Designing a minibinder against a RelE/ParE family toxin

The target is a type II toxin-antitoxin system RelE/ParE family toxin from an Erysipelotrichia bacterium: MNFRVYFSKYAYQQLNQLEEANRVLLLGWLKKNLEGTNAPRLLGHPLKNILFGHYKFVVGRFRLLILIEDKKLVVLKINETK

The starting binder is a helical protein of 67 residues: MSKEKIISILLELLDVLGFLRPGKRREAKRIIKKLIEAIKKNNLEKAEEYIEELKKIYDEELASVAQ

Backbone model:
Amino acid sequence: MNFRVYFSKYAYQQLNQLEEANRVLLLGWLKKNLEGTNAPRLLGHPLKNILFGHYKFVVGRFRLLILIEDKKLVVLKINETK
Amino acid sequence: MSKEKIISILLELLDVLGFLRPGKRREAKRIIKKLIEAIKKNNLEKAEEYIEELKKIYDEELASVAQ
């Protein structure tokens, strides 16, 4: 019953545009905390209105918009705050 | 819809505003200002109209990244 992490084409491009240290940090966090999990919603903030079904995840200064559906965690967008 | 629900939607829109691309983010900010004014005036019908405009912006943004 394990969820798998996927990236949209857009989010994959964002990931590749990050500095290497930040890309490694995000990928490492995703692998450790989300890939293969049976409790994908535990660490996420549920969006309840216009983005129902989506979750916001916080990783350092990064915010991930993730759609959780059908044993998939789809990273749709990555936002970096200062 | 109720005023409480409208405010809940406003708070979520503000929380996820950073996920919009700059052009759409600027447009959403302008409409959010109008939404806030409508809420202050208790004009819930107008507030719902602004929420529908905002939903369209977010739906278009998500559709563009889902491919």

The target site combines a loop, Pro46 to Leu51, with strand residues including Lys56, Leu65 and Lys77, and nearby Tyr10. The binder meets it with helices 1 and 3. Each design is made from the best so far, called the parent sequence. All structures and outcomes here are computed predictions, plausible but untested by experiment.

Should Lys55Met with Val65Asp be considered a downgrade from the starting sequence? Yes, a predicted downgrade. In the parent, binder Lys55 rests against target Ile50, and binder Val65 against target Tyr10 and Lys77. The variant has no dependable placement, but a charged aspartate may be a poor replacement for valine beside an aromatic ring.

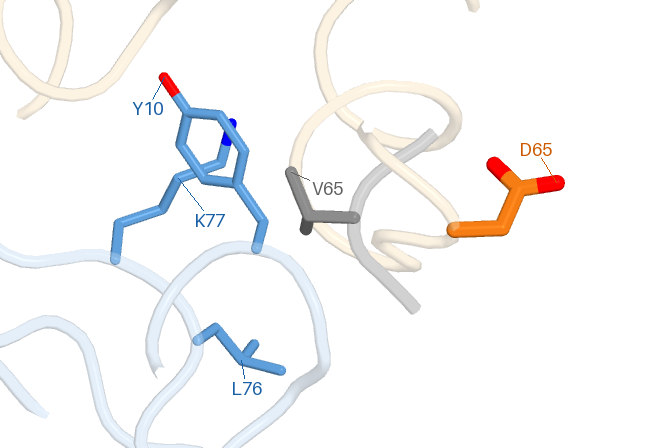
Val65Asp beside target Tyr10, Leu76 and Lys77, with the old side chain gray, the new one orange and target residues blue. Dashes in these pictures mark polar contacts in a single prediction; the text goes by what most predictions agree on, which may be fewer bonds.

If built, would Ser8Arg with Ile9Asn beat the parent sequence? Probably not; it is predicted to fall far short. Both original helix 1 residues meet target Asn49, serine through hydrogen bonds and isoleucine through packing. The new contacts are uncertain, though losing that nonpolar support could loosen the hold on the loop.

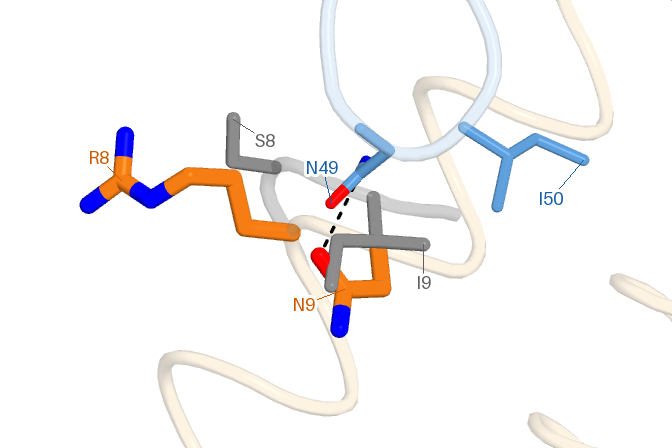
Ile9Asn and Ser8Arg near target Asn49 and Ile50.

Does Glu12Pro with Leu13Phe tend to improve or spoil binding? It badly spoils predicted binding, leaving no clear bound arrangement. Binder Glu12 hydrogen-bonds to the target backbone from Lys48 to Leu51, while binder Leu13 touches target Ile50. Proline cannot make those bonds and disrupts helices, so it is the likelier culprit.

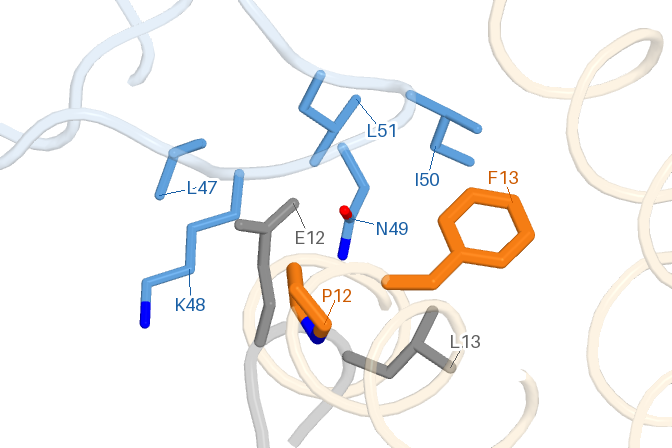
Glu12Pro and Leu13Phe along target residues Leu47 to Leu51.

Is Val16Ile with Phe19Glu a step down? Yes, a large one in the model, which cannot place it reliably. Binder Val16 contacts target Leu47 and Leu51, and binder Phe19 lies across the target strands, touching Lys56, Arg63, Leu65 and Lys77, among others. Despite the positive charges there, this patch seems to prefer a ring that can cover their long hydrocarbon stems.

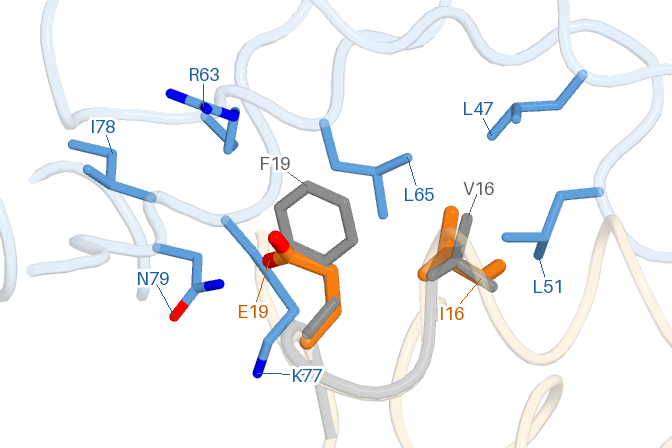
Phe19Glu and Val16Ile laid onto the parent's pose, near target Leu47, Leu51, Arg63, Leu65 and Lys77.

Would Lys5Arg, Asp15Glu and Leu62Ala together outdo the parent sequence? Probably not; predicted binding is far worse. The original residues supply, respectively, a hydrogen bond to target Asn49, a salt bridge to Lys56 and packing against Leu51. No trustworthy complex emerges. Both charges are preserved, so the packing lost with alanine is a reasonable suspect.

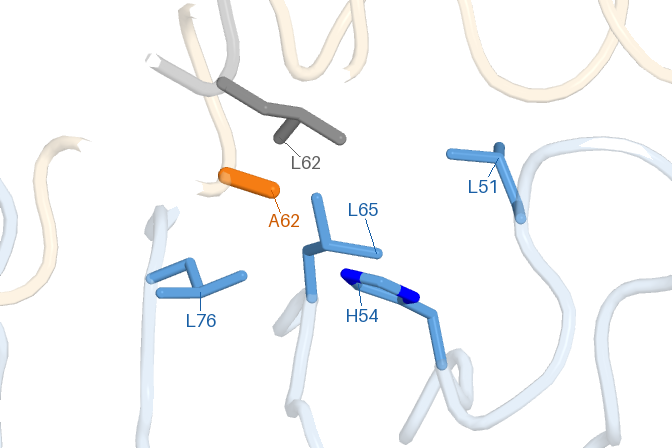
Leu62Ala near target Leu51, His54, Leu65 and Leu76.

Do Ser8Asp, Asp59Gln and Leu62Phe help or harm binding? They are predicted to help, and this design becomes the parent sequence. Binder Asp8 trades serine's hydrogen bonds to target Asn49 for a salt bridge with Lys48, and binder Gln59 newly grazes target Ile50. Where leucine reached only target Leu51, binder Phe62 also reaches His54, Leu65 and Lys77. These gains may outweigh the loss of some of binder Glu12's bonds to the loop.

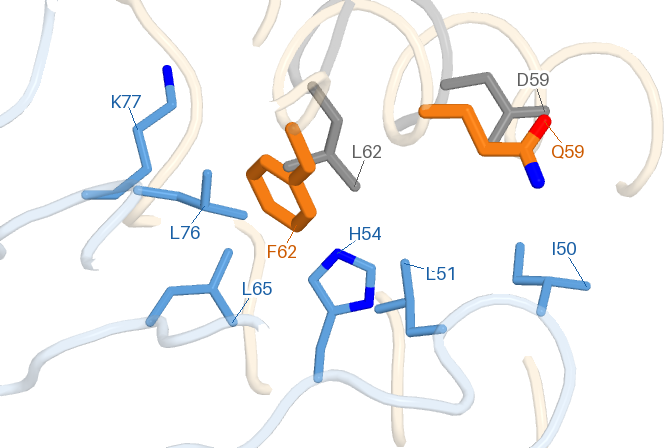
Leu62Phe and Asp59Gln with target Ile50, Leu51, His54, Leu65 and Lys77.

Should Lys5Arg, Leu13Arg and Lys55Leu count as a downgrade? Yes, a severe predicted one, with no settled position on the target. Binder Lys5 only brushes target Asn49, but binder Leu13 and Lys55 both lean on target Ile50. Arginine at 13 would put a charge against that hydrophobic side chain, which is probably costly.

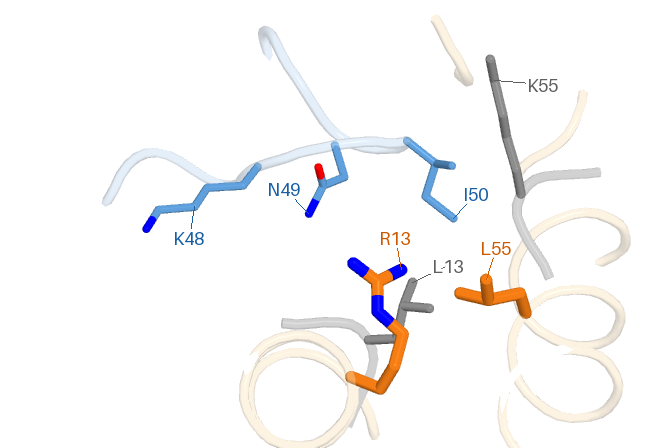
Leu13Arg and Lys55Leu near target Lys48, Asn49 and Ile50.

Would Leu13Asn with Phe62Tyr bind better than the parent sequence? Probably not; it is expected to be much weaker, and its contacts are unresolved. Both substitutions add polarity where the parent packs nonpolar groups: binder Leu13 against target Ile50, and binder Phe62 against the patch around target Leu51 and Leu65. Burying an amide or hydroxyl without a partner could explain the loss.

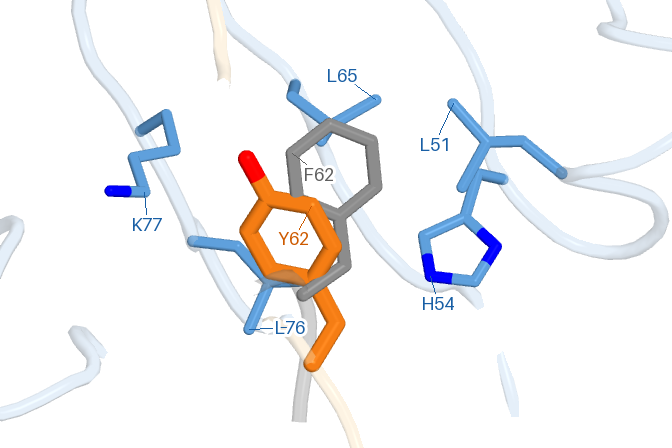
Phe62Tyr among target Leu51, His54, Leu65, Leu76 and Lys77.

Does Phe62Leu with Ser64Phe strengthen or weaken binding? It greatly weakens modelled binding and yields no convincing fit. The ring leaves its patch at binder position 62, and another replaces Ser64, which only skims target Leu67, Val74 and Leu76. Leucine at 62 was tolerated in the starting design, so crowding at 64 may contribute.

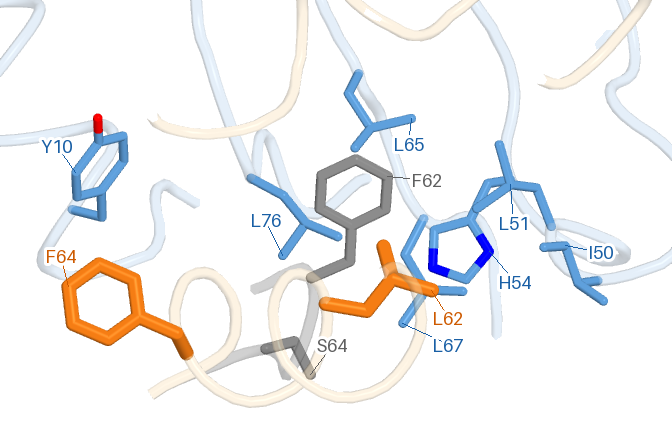
Phe62Leu and Ser64Phe near target Leu51, His54, Leu65, Leu67 and Leu76.

Is Ile9Phe with Arg21Gln a downgrade? Yes, a large predicted one. Binder Phe9 still meets target Asn49. In the binder's loop, Gln21 removes a positive charge near target Lys77 but gives up most of arginine's packing against target Tyr10. Binder Asp8 also loses its salt bridge, so the bulkier residue at 9 may shift helix 1. Other contacts form, however, leaving the size of the drop unexplained.

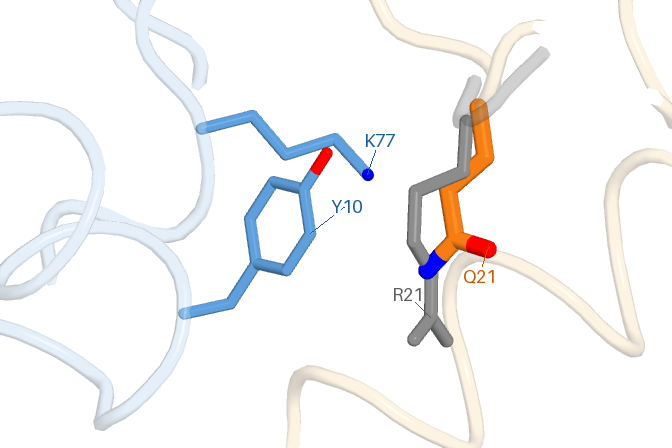
Arg21Gln beside target Tyr10 and Lys77.

If made, would Ile31Leu with Val65Tyr beat the parent sequence? Most likely yes, by prediction, and both substitutions carry forward. Binder Val65 only grazes target Ser8, whereas Tyr65 makes a backbone hydrogen bond to it and lies against target Tyr10, Leu76 and Lys77. The broad ring plausibly covers surface that valine cannot. Binder position 31, in helix 2, has no lasting target contact either way, though an indirect contribution remains possible.

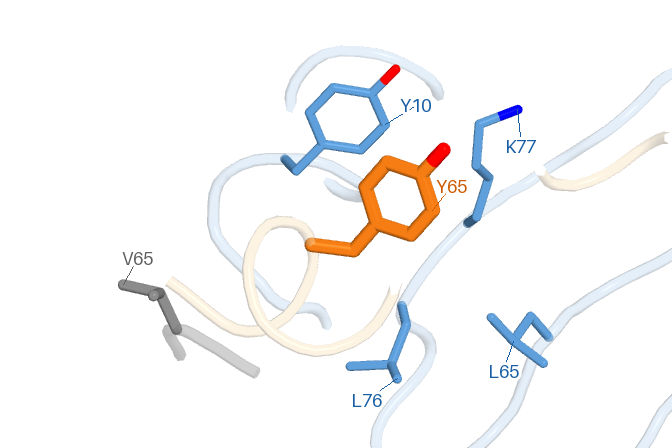
Val65Tyr near target Tyr10, Leu65, Leu76 and Lys77, with the old binder laid onto the new pose.

Do Lys5Glu, Phe62Leu and Tyr65Pro improve or spoil binding? They spoil it badly in the model. Binder Glu5 loses a faint contact with target Asn49, and binder Leu62 loses target His54 while picking up Lys77. Binder Pro65 keeps only target Leu76, without the bond to target Ser8. Smaller side chains and a proline in helix 3 probably undermine this end of the interface.

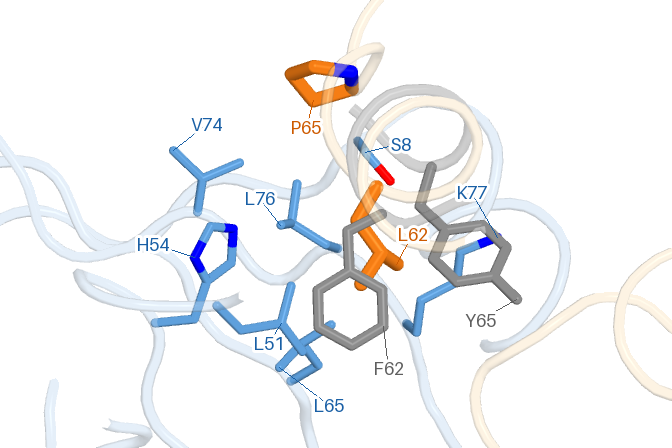
Phe62Leu and Tyr65Pro with target Ser8, Leu51, His54, Leu76 and Lys77.

Should Leu13Phe with Tyr58Phe be considered a downgrade? No, it is a predicted upgrade and becomes the parent sequence. Binder Phe13 presses against target Ile50, which leucine by now only brushes, and binder position 58 moves from target Leu51 to Ile50. Binder Glu12 also gains hydrogen bonds to target Asn49, so the rings may seat the loop better. Phe13's presence here supports blaming proline for the earlier loss with Glu12Pro.

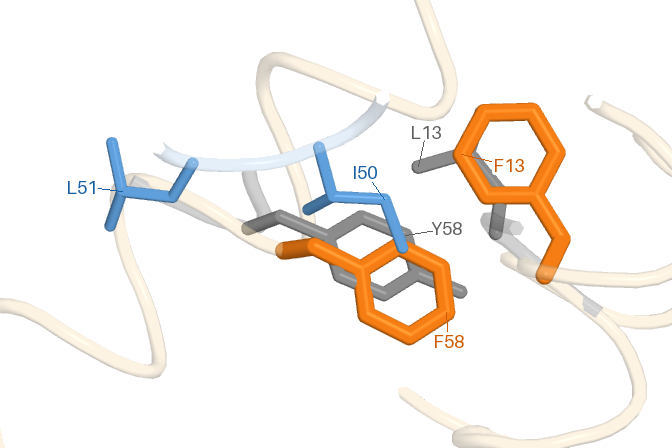
Tyr58Phe and Leu13Phe beside target Ile50 and Leu51.

Would Glu12Lys, Tyr65Glu and Ala66Ser outperform the parent sequence? Probably not; the prediction is far worse, with no reliable docking. Lysine cannot accept the hydrogen bonds that binder Glu12 takes from the target loop, and glutamate at 65 removes the ring lying against target Tyr10. Either could be damaging. Binder Ala66, in slight contact with target Ser8 and Leu76, probably matters less.

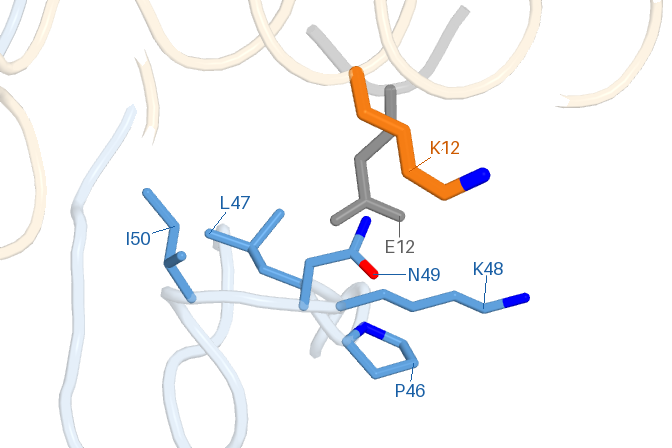
Glu12Lys along target residues Pro46 to Ile50.

Does Phe13Ile with Tyr65Ala help or hurt? It hurts predicted binding greatly. Binder Ile13 still touches target Ile50, and binder Ala65 keeps target Ser8, Tyr10 and Lys77 but loses Leu76. Binder Gln59 also lets go of the target loop. With so much retained, the contacts only partly explain the drop; smaller side chains may simply bury less surface.

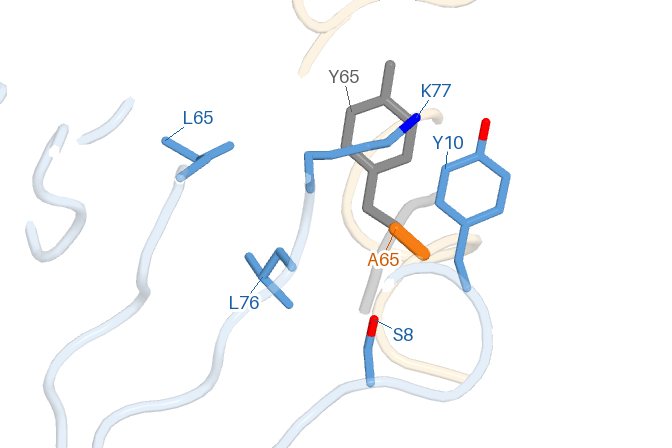
Tyr65Ala near target Ser8, Tyr10, Leu76 and Lys77.

Are Glu12Asp, Val16Leu and Lys55Arg a step down? Yes, according to the model. Binder Leu16 adds target Ile50 to its Leu47 contact, and binder Arg55 gains a bond to the backbone of target Asn49. Binder Asp12 still bonds to Asn49 but loses glutamate's bonds to the loop backbone, suggesting that reach matters as well as charge.

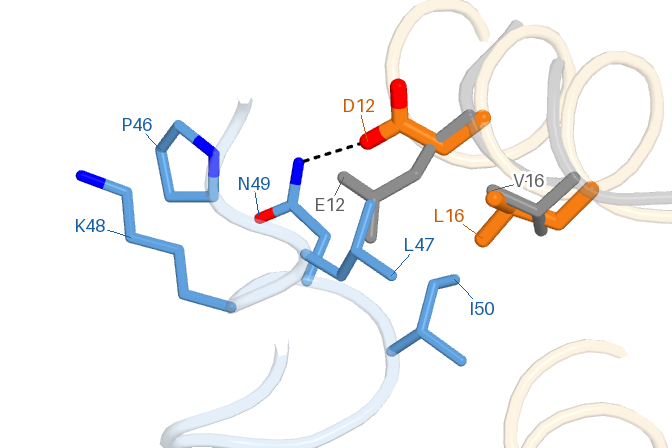
Glu12Asp and Val16Leu beside target residues Pro46 to Ile50.

If built, would Gln59Phe with Phe62Trp beat the parent sequence? Probably not; it is predicted to fall far short. Binder Phe59 keeps contact with target Leu51 but lacks glutamine's hydrogen bond to the Ile50 backbone. Binder Trp62 retains target Leu47, Leu51 and Leu65 and adds His54. The lost bond or added bulk may be responsible, though the contacts hardly account for so large a loss.

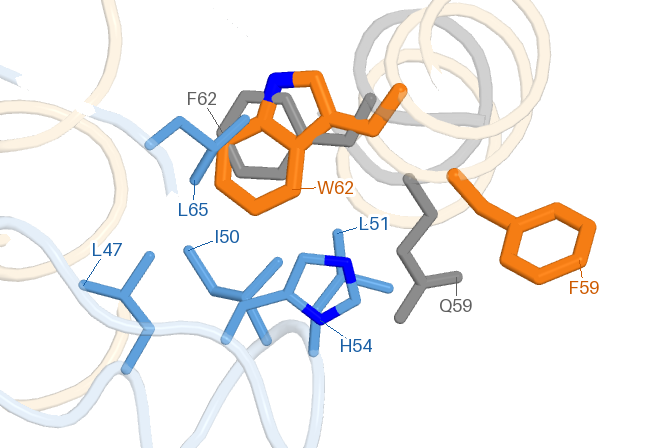
Phe62Trp and Gln59Phe with target Leu47, Ile50, Leu51, His54 and Leu65.

The best design carries Ser8Asp, Leu13Phe, Ile31Leu, Tyr58Phe, Asp59Gln, Leu62Phe and Val65Tyr, and is predicted to bind far better than the start: MSKEKIIDILLEFLDVLGFLRPGKRREAKRLIKKLIEAIKKNNLEKAEEYIEELKKIFQEEFASYAQ

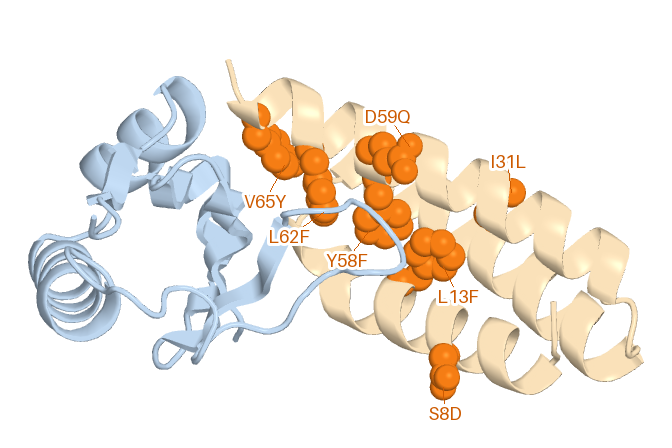
The final complex, with the target pale blue, the binder pale orange and the substituted side chains as orange spheres.

The predictions favor a binder that hydrogen-bonds to the target loop's backbone while covering its hydrophobic side chains. Binder Glu12 and Gln59 supply those bonds, and binder Ile9 supports target Asn49. Phenylalanines at 13 and 58 cover target Ile50, and Phe62 spans target Leu47, Leu51 and Leu65. Beyond the loop, they favor rings: binder Phe19 across the strands, beside Asp15's salt bridge to target Lys56, and binder Tyr65 against target Tyr10, Leu76 and Lys77.

Because the substitutions came in groups, each position's role is an inference. Still, the predictions argue against shortening Glu12 or reversing its charge, placing proline in the contacting helices, or putting charged or small polar residues at 9, 13, 19 or 65. Size appears to matter too: designs that shrink the rings at 13 and 65 fare poorly, and at 62 phenylalanine is favored over smaller, larger and more polar alternatives.